The starting design is a 119-residue nanobody modelled against a DUF4145 domain-containing protein from Alphaproteobacteria. Its three CDR loops lie across a surface made mostly of strands, while its framework leans on a neighbouring loop. Nothing here is measured: the structures and the effects on binding are all computational predictions.

Target sequence: MNAFDWTCPHCGRSQIVETRTYDSRRSHLDIGDTAHGMLGLDWTAIRCTNHQCKEVTLSAQLIRIKRGPNSDHIRLGHPIETWLLRPTSNAKPQPDYIPQVLRLDYVEACLIKDLSPKASATLSRRCLQGMIRDFCGIAKGNLNDEISALRKLVEADQAPRGVEAETMEAIDAVRQIGNIGAHMEKDISLIVEVEPNEAQAMIELIEMLFDEWYVSQHERQLKLERVKSIANAKQAVKKGQKNEGAIPVPDDLSGTD

Starting nanobody: EVQLVESGGGLVQAGGSLRLSCAASGFISSNDYVGWYRQAPGKQRVVVASILVAGAPDYPDSVKGRFTISRDNAKNTVYLQMNSLKPEDTAVYYCAKSSPGSGPSKWHWGQGTQVTVSS

This is the structural model for those sequences.
Amino acid sequence: MNAFDWTCPHCGRSQIVETRTYDSRRSHLDIGDTAHGMLGLDWTAIRCTNHQCKEVTLSAQLIRIKRGPNSDHIRLGHPIETWLLRPTSNAKPQPDYIPQVLRLDYVEACLIKDLSPKASATLSRRCLQGMIRDFCGIAKGNLNDEISALRKLVEADQAPRGVEAETMEAIDAVRQIGNIGAHMEKDISLIVEVEPNEAQAMIELIEMLFDEWYVSQHERQLKLERVKSIANAKQAVKKGQKNEGAIPVPDDLSGTD
Amino acid sequence: EVQLVESGGGLVQAGGSLRLSCAASGFISSNDYVGWYRQAPGKQRVVVASILVAGAPDYPDSVKGRFTISRDNAKNTVYLQMNSLKPEDTAVYYCAKSSPGSGPSKWHWGQGTQVTVSS
């Protein structure tokens, strides 16, 4: 095979794929002629060359085949079906300090985006509601009331850090997608389908809010703890320097009266 | 809905080159299976290039070494570079995509662009 450009779906690093990190196989599915004719299964695997990743990307496809002149199997037409087996979805790793129930809804929304965009949108809406309740401390009977309450806090300059007017505009823009997908209309002939790109937009909003709300807050907390640790260490050195002129005595013996 | 629109076709002399473009509305995922197909008059539509997220670009022997598929995910665009064109490459060229695991082969097709190679 010839080398080709590739971007790892796990870490995002662009690289060149060569024989040492690439493997591929075509298997004849020896089950006779099916409704689709003679079948084969192709799989391909790539190992990422980024030393901090080294993940495996694995895909497969179900294909129609015929026997070729050298006892090989030649693919006919386009695949019947394709699969991405690893990673199983485009879900991005989320840190453990984000509540698990939110992370699970997000991962499931990513997994089913193409299978059921409306179910994916419903999971994303539920995740958003949970984030507003957990991060912003607002709990009402429904997401619409929770968003309205949060908007009032933003307008009053009382919203948590990371919740801005632009944040509220983004939430409003994608909220209606989830409402359409989550609600059965009284007249079933009026049901509006959710498209995969609309479900993806909701996923991207969730990813943005994970970063802006949870990751940013956690990173700020870590920086503050590092500053406090440095300050505490400097105070301990100053305390030790003041005591340097005294003869050291173990605490249980000192009677530093 | 995803809509695919091909462009870049036209008349070219044998030995020449053309670059086809396929612009996609809502075509976002780098994980999609994408391909170029062609249909000559009176013949069945056949694959000429395909690419999968975990695989090398794949070409039939008739175009291998002459055709190159590529994709620019930021622009939602798939390309087919066609070099050393021959009269038998004359056909309508179609862009197509399918999302992984979306049930029985849910394919999206463009309307096609004509490529004519004169001798």
């Amino acid at each position: 095979m010839n080398a080709f450009d590739w971007t790892c779906p796990h870490c995002g690093r662009s690289q060149i794929v060569e024989t040492r990190t690439y493997d591929s196989r075509r298997s004849h599915l020896d089950i006779g002629d099916t409704a689709h004719g003679m079948l084969g299964l192709d799989w391909t695997a790539i190992r990422c060359t980024n030393h901090q990743c080294k993940e495996v990307t694995l895909s497969a496809q179900l294909i129609r085949i015929k026997r070729g002149p050298n006892s090989d199997h030649i693919r006919l037409g386009h695949p019947i079906e394709t699969w991405l087996l690893r990673p199983t979805s485009n879900a991005k790793p989320q840190p453990d300090y984000i509540p698990q129930v939110l992370r699970l809804d997000y991962v499931e929304a990513c997994l089913i985006k193409d299978l059921s965009p409306k179910a994916s949108a419903t999971l994303s809406r539920r995740c958003l509601q949970g984030m507003i309740r957990d991060f912003c401390g607002i709990a009402k009977g429904n997401l619409n009331d929770e968003i309205s309450a949060l908007r009032k806090l933003v307008e009053a300059d009382q919203a948590p850090r990371g919740v801005e007017a632009e944040t509220m505009e983004a939430i409003d823009a994608v909220r209606q997608i989830g409402n359409i997908g989550a609600h059965m209309e009284k007249d079933i002939s009026l049901i509006v389908e959710v498209e995969p790109n609309e479900a993806q937009a909701m996923i991207e909003l969730i990813e943005m809010l994970f970063d802006e709300w949870y990751v940013s807050q956690h990173e700020r907390q870590l920086k503050l703890e590092r500053v406090k640790s440095i300050a505490n260490a400097k105070q301990a050195v100053k305390k030790g320097q003041k005591n340097e002129g005294a003869i050291p005595v173990p605490d249980d013996l000192s009677g530093t009266d | 809905e995803v809509q695919l629109v091909e462009s870049g076709g036209g008349l070219v002399q044998a030995g020449g080159s053309l670059r086809l473009s396929c612009a996609a509305s809502g075509f976002i995922s780098s994980n999609d299976y994408v391909g170029w197909y062609r249909q000559a008059p009176g013949k069945q539509r056949v694959v000429v290039a395909s690419i999968l997220v975990a695989g090398a670009p794949d070409y039939p022997d008739s175009v291998k070494g002459r055709f190159t598929i590529s994709r620019d995910n930021a622009k939602n665009t798939v390309y087919l570079q066609m070099n050393s064109l021959k009269p038998e490459d004359t056909a309508v060229y179609y862009c197509a995509k399918s999302s992984p695991g979306s049930g029985p082969s849910k394919w999206h097709w463009g309307q096609g662009t004509q490529v004519t190679v004169s001798s």

Numbering is sequential along each chain, not by an antibody scheme. CDR1 meets target Arg75, Pro79, Thr82, Leu84 and Asn90. CDR2 settles among target Phe4, Trp6, Tyr22, Thr44 and Ser59. CDR3 follows the target segment from His78 to Leu84, and the binder's Tyr37, Trp107 and Trp109 gather around target His78. Each step makes substitutions in the parent sequence, the best nanobody so far.

Step 1. What verdict would you give p.Ala54Val/p.Gly55Ala/p.Ser102Thr for binding the target?

Result: Unfavourable; predicted binding goes down. In the parent, Ala54 rests against target Thr57, Leu58 and Ser59, with its backbone hydrogen-bonded to target Thr44. The variant cannot be placed reliably. Crowding in CDR2 is plausible, but no single substitution can be blamed.

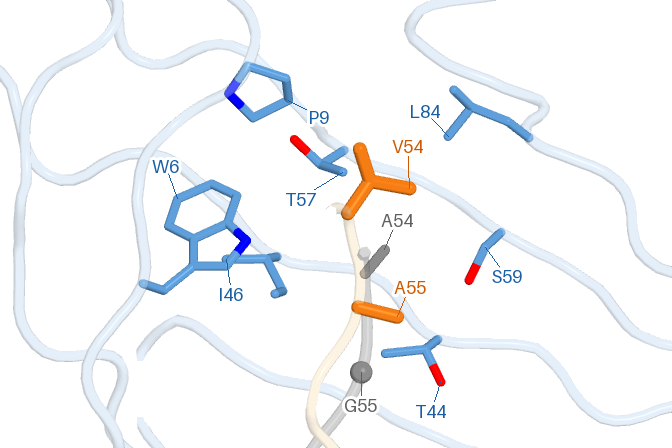
Close-up of p.Ala54Val/p.Gly55Ala near target Thr44, Thr57 and Ser59, with old side chains gray, new ones orange and target residues blue. Each close-up shows one of several predicted models, with close polar atoms joined by dashes; a bond that most other predictions lack is treated as absent in the text.

Step 2. Is the effect of p.Gly55Met on affinity positive, negative, or null?

Result: Negative, as predicted. Binder Gly55 only grazes target Phe4, Tyr22, Thr44 and Ile46, and the methionine variant finds no dependable pose. This position may need glycine's small size or backbone freedom.

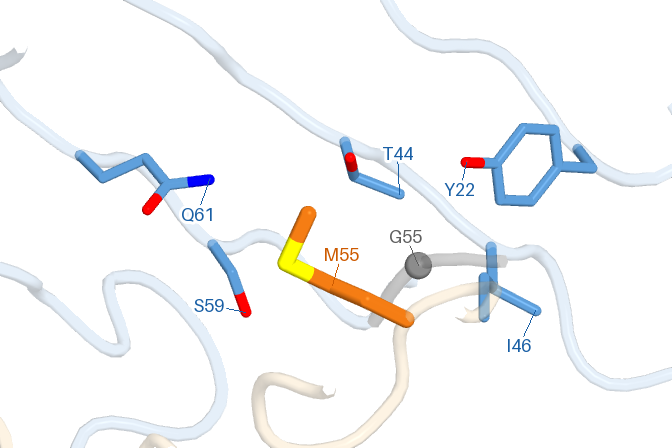
The p.Gly55Met substitution near target Tyr22, Thr44 and Ile46.

Step 3. Would swapping the parent sequence for the p.Ser105Thr variant improve binding?

Result: No, it is predicted to be a lateral change. Both residues hydrogen-bond to the backbone of target Ile80, as their shared hydroxyl allows. The parent stays.

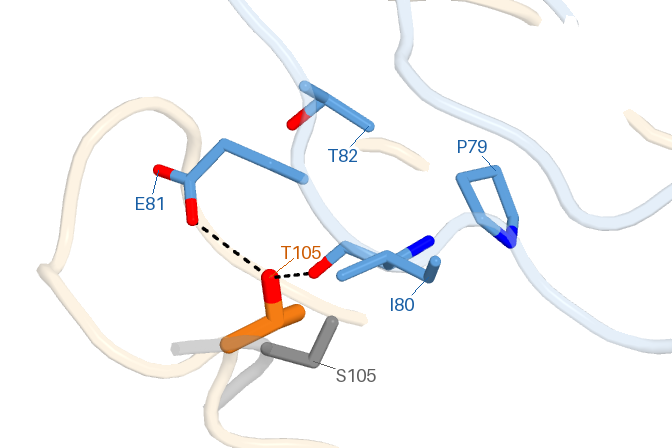
The p.Ser105Thr substitution beside target Ile80 and Glu81.

Step 4. Up, down, or flat: binding after p.Gly26Glu/p.Tyr33Asp/p.Asp58Pro?

Result: Sharply down in the prediction. Binder Tyr33 hydrogen-bonds to target Arg75 and lies against target Pro79 and Thr82, whereas binder Gly26 and Asp58 hardly engage. With no trustworthy structure for the variant, the cause remains open.

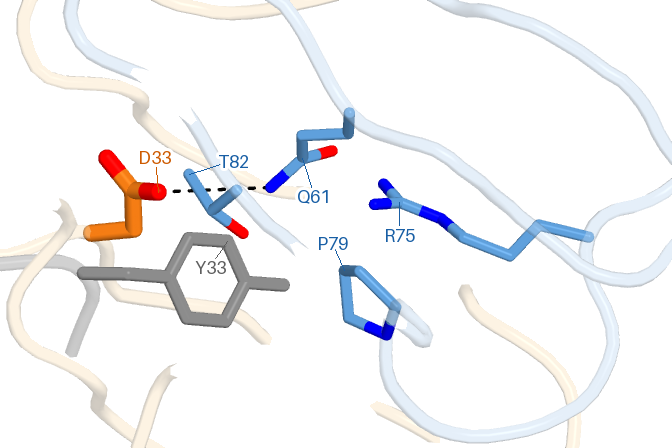
The p.Tyr33Asp substitution among target Arg75, Pro79 and Thr82.

Step 5. Does p.Asn31Ile/p.Pro100Ser/p.Gly103Pro weaken the interaction with the target?

Result: No, the modelled interaction is essentially unaffected. Binder Ile31 trades a hydrogen bond to target Asn90 for packing, while binder Ser100 trades packing on target Leu84 for a bond to its backbone. Hydrogen bonds to target Arg75 and His78 are lost elsewhere. The changes may offset one another, and the parent stays.

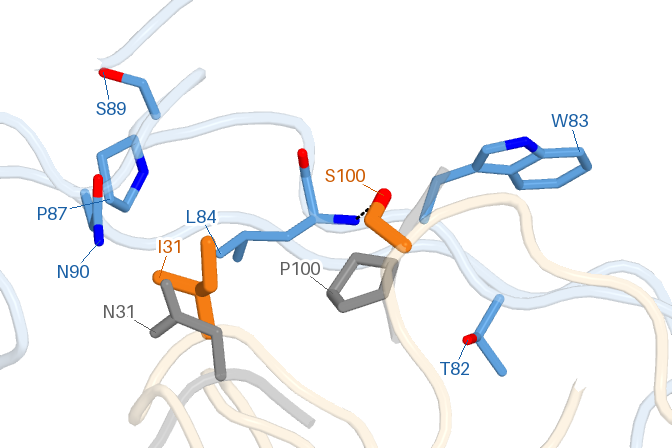
The p.Asn31Ile/p.Pro100Ser substitutions near target Trp83, Leu84 and Asn90.

Step 6. What verdict would you give p.Ser50Met?

Result: Unfavourable; computed binding goes down. Binder Ser50 hydrogen-bonds to target Arg75. Methionine removes the hydroxyl and adds bulk, either of which could matter, though the variant's placement is too uncertain to tell.

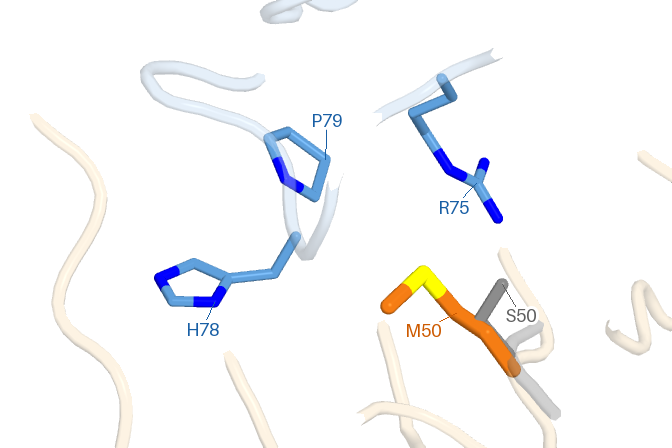
The p.Ser50Met substitution near target Arg75, His78 and Pro79.

Step 7. Is the effect of p.Gly103Val on affinity positive, negative, or null?

Result: The predicted effect is negative. Binder Gly103 merely brushes target Glu81 and Leu115, and the variant has no reliable pose. The contacts do not explain this, and proline is tolerated here within the combination of step 5.

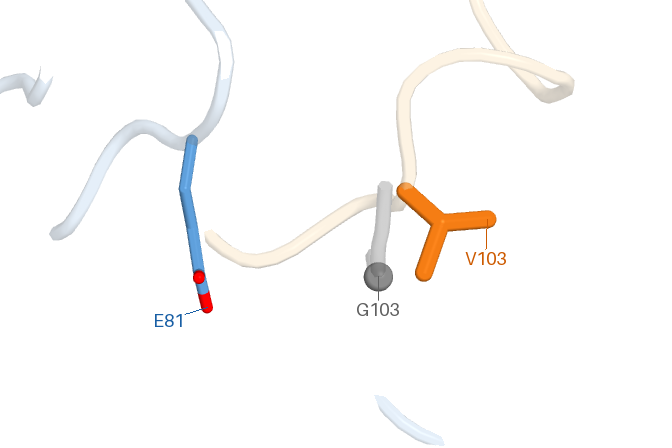
The p.Gly103Val substitution beside target Glu81.

Step 8. Would swapping the parent sequence for the p.Tyr33Glu variant improve binding?

Result: Yes, a large predicted improvement. Binder Glu33 keeps contact with target Pro79 and hydrogen-bonds to target Thr82, whose hydroxyl suits a carboxylate. Target Arg75 exchanges its bonds with binder Tyr33 and Ser50 for one with binder Tyr37, and the backbone of binder Ala54 bonds to target Trp6. The gain seems to come from this rearranged network, with no salt bridge from Glu33 evident. This variant becomes the parent sequence.

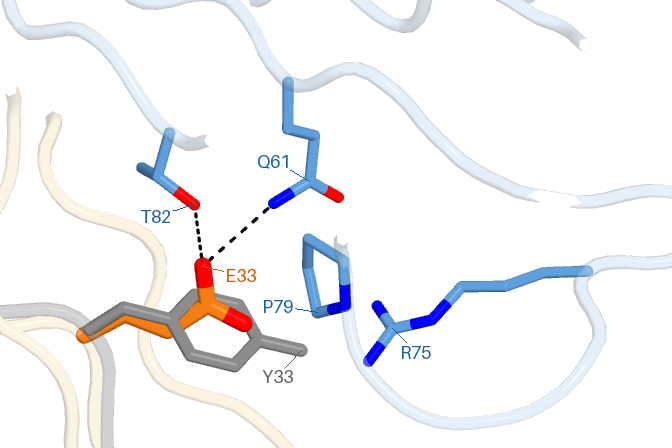
The p.Tyr33Glu substitution among target Arg75, Pro79 and Thr82.

Step 9. Up, down, or flat: binding after p.Asn31Thr?

Result: Far down, as computed. Binder Thr31 touches target Pro9 and Leu84 but lacks asparagine's hydrogen bond to target Asn90. The bonds from binder Tyr37 to target Arg75 and binder Ala54 to target Trp6 also vanish, and contacts gained elsewhere apparently cannot compensate.

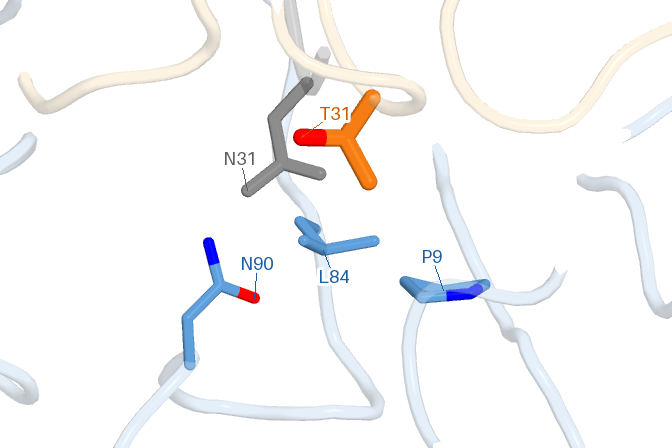
The p.Asn31Thr substitution near target Pro9, Leu84 and Asn90.

Step 10. Does p.Glu33Leu weaken the interaction with the target?

Result: Yes, it greatly weakens the predicted interaction. Leucine still reaches target Pro79, but its hydrocarbon side chain cannot hydrogen-bond to target Thr82, and binder Tyr37 releases target Arg75. Filling this space seems insufficient without a suitable polar group.

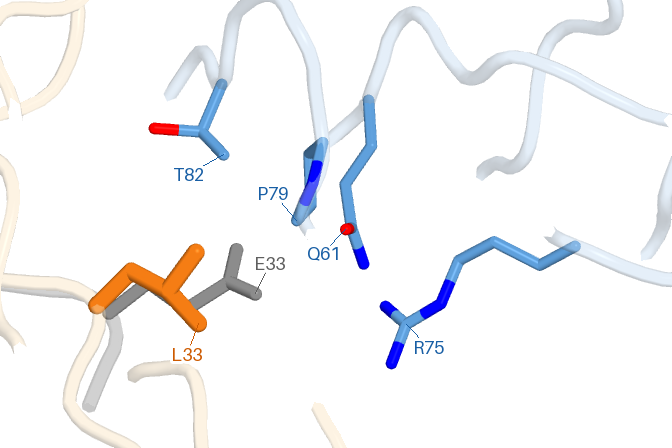
The p.Glu33Leu substitution among target Gln61, Pro79 and Thr82.

Step 11. What verdict would you give p.Gly26Tyr/p.Asn31Gly/p.Gly55Pro?

Result: Strongly unfavourable; predicted binding falls steeply. Glycine removes the side chain that meets target Leu84 and Asn90, and proline restricts the CDR2 backbone near target Phe4 and Trp6. Either could hurt, but no convincing pose emerges and the substitutions cannot be separated.

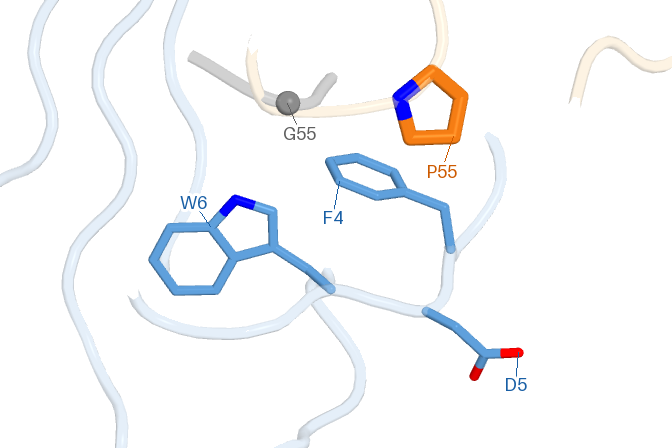
The p.Gly55Pro substitution near target Phe4, Asp5 and Trp6, with the variant laid onto the earlier design's pose.

Step 12. Is the effect of p.Gly101Ser on affinity positive, negative, or null?

Result: Null, as modelled. The backbone hydrogen bond between binder Gly101 and target Thr82 disappears, and serine finds no lasting partner. Binder Pro100 also leaves target Trp83, and binder Asp58 nears the like-charged target Asp42. The contacts do not explain why this costs so little. The parent stays.

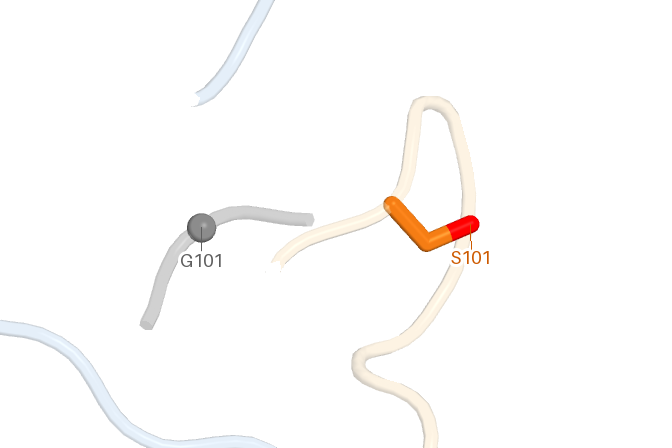
The p.Gly101Ser substitution, with the old binder laid onto the new pose and no target residue close enough to draw.

Step 13. Would swapping the parent sequence for the p.Asn31Thr/p.Val53Pro/p.Asp58Tyr variant improve binding?

Result: Yes, a predicted improvement. Binder Pro53 keeps valine's contacts with target Ser59 and Leu84 and meets target Trp83 in place of Thr82; proline rings often sit well on aromatic ones. Where binder Asp58 only skims target Arg75, the longer Tyr58 hydrogen-bonds to target Arg26. Binder Thr31 stays on target Leu84 without the Asn90 bond. Since it is harmful alone in step 9, one or both companions probably offset or alter its effect. All three substitutions enter the parent sequence.

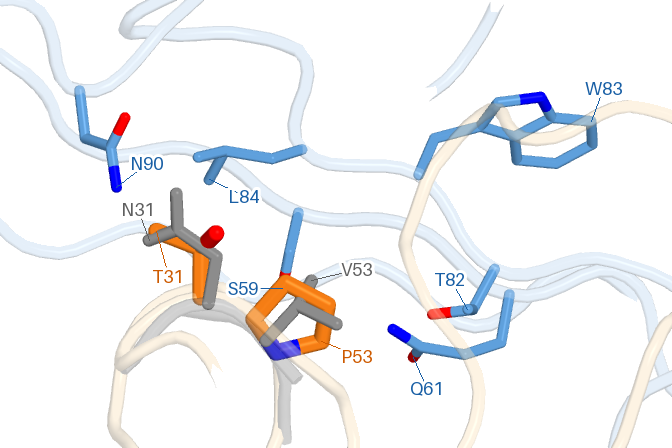
The p.Asn31Thr/p.Val53Pro substitutions near target Ser59, Trp83, Leu84 and Asn90.

Step 14. Up, down, or flat: binding after p.Ser105Ile?

Result: Flat in the prediction. Isoleucine gives up the hydrogen bond to target Ile80 and leans on target Glu81. Packing grows elsewhere while binder Pro100 leaves target Trp83 and Leu84, perhaps an even trade. The parent keeps Ser105.

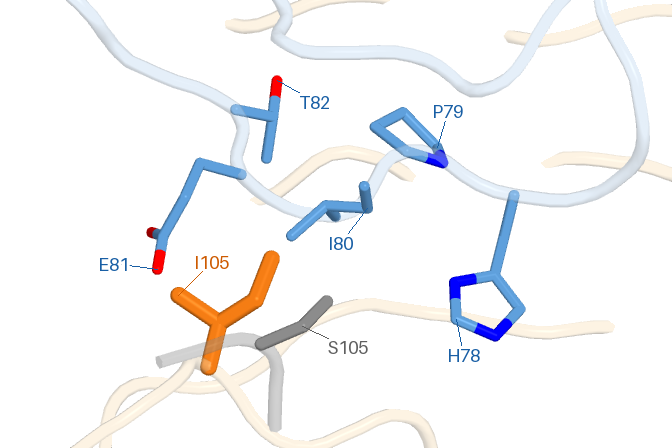
The p.Ser105Ile substitution beside target Ile80 and Glu81.

Step 15. Does p.Ser29Leu/p.Ser105Trp/p.Trp107His weaken the interaction with the target?

Result: Yes, the computed interaction is much weaker. In the parent, Trp107 both packs against and hydrogen-bonds to target His78 and Pro79, while binder Ser105 bonds to target Ile80 and binder Ser29 is peripheral. Shrinking residue 107 while enlarging 105 may unseat CDR3, but the variant's pose is unresolved.

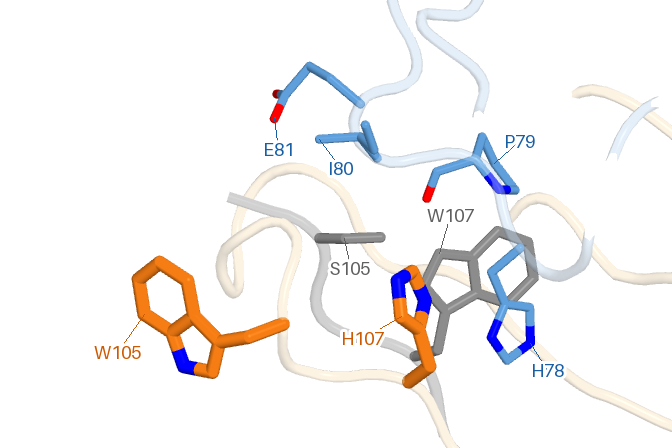
The p.Ser105Trp/p.Trp107His substitutions near target His78, Pro79 and Ile80.

Step 16. What verdict would you give p.Pro53Tyr/p.Ala54Glu/p.Trp107His?

Result: Very unfavourable; predicted binding drops sharply. The nanobody shifts. Its Tyr53 meets target Thr57 and Leu84, abandoning Ser59 and Trp83, and its Glu54 loses the backbone bond to target Trp6. Binder His107 keeps only part of tryptophan's hold on target His78 and Pro79, and binder Glu33 switches from target Thr82 to Gln61. Bulk in CDR2 may drive the shift, though no substitution is tested alone.

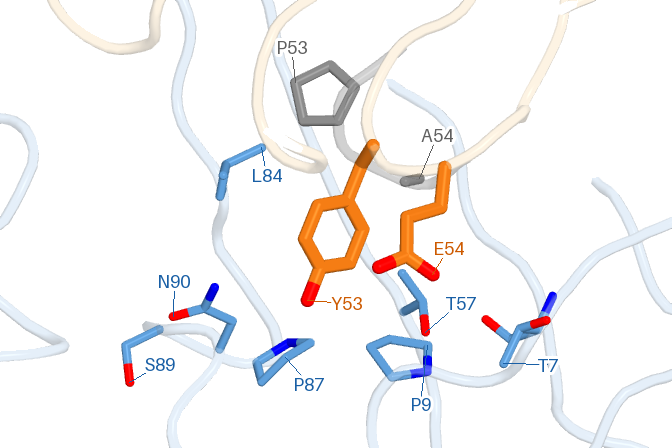
The p.Pro53Tyr/p.Ala54Glu substitutions near target Thr7, Thr57 and Leu84.

Step 17. Is the effect of p.Ser105Thr on the current parent's affinity positive, negative, or null?

Result: Null, as predicted in step 3 too. This time threonine hydrogen-bonds to target Glu81 in place of Ile80. New packing on target Gly77 and Pro79 may balance binder Pro100's departure from target Trp83 and Leu84. The parent stays.

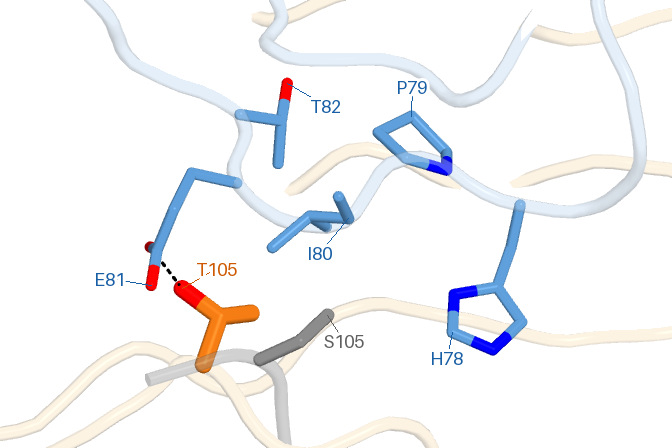
The p.Ser105Thr substitution near target Pro79, Ile80 and Glu81.

The best design overall comes from step 13. It carries p.Asn31Thr/p.Tyr33Glu/p.Val53Pro/p.Asp58Tyr, has a confidently modelled interface, and is predicted to bind far better than the start.

Final nanobody: EVQLVESGGGLVQAGGSLRLSCAASGFISSTDEVGWYRQAPGKQRVVVASILPAGAPYYPDSVKGRFTISRDNAKNTVYLQMNSLKPEDTAVYYCAKSSPGSGPSKWHWGQGTQVTVSS

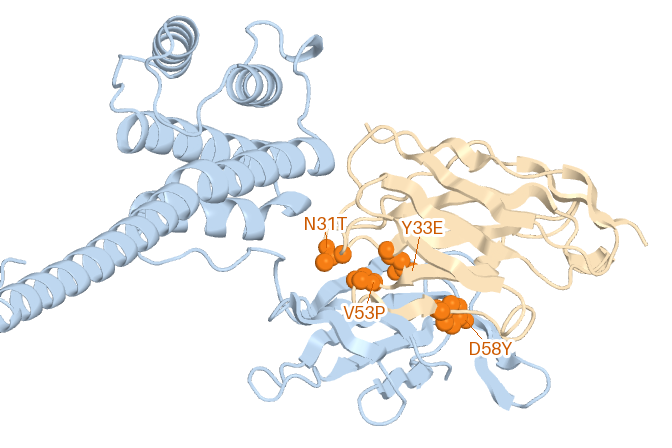
The whole final complex, with the target pale blue, the binder pale orange and side chains that differ from the start as orange spheres.

The predictions favour a binder that grips the target from Arg75 to Leu84. The clearest preference is glutamate at binder position 33, bonded to target Thr82, accompanied by binder Tyr37 bonded to target Arg75. The binder's aromatic Tyr37, Trp107 and Trp109 surround target His78, and its Phe27 rests on target Asn197 and Gln200. In CDR2, the favoured arrangement is a compact Pro53, Ala54 and Gly55, with Tyr58 reaching target Arg26, although Pro53 and Tyr58 are supported only as a package with Thr31. Binder position 105 accepts serine, threonine or isoleucine, and 101 accepts glycine or serine.

The predictions disfavour leucine at binder position 33, methionine at 50 or 55, valine at 103, and threonine at 31 without its companions. Larger side chains at 53 and 54 and histidine at 107 also warrant caution, though that evidence comes only from combined substitutions.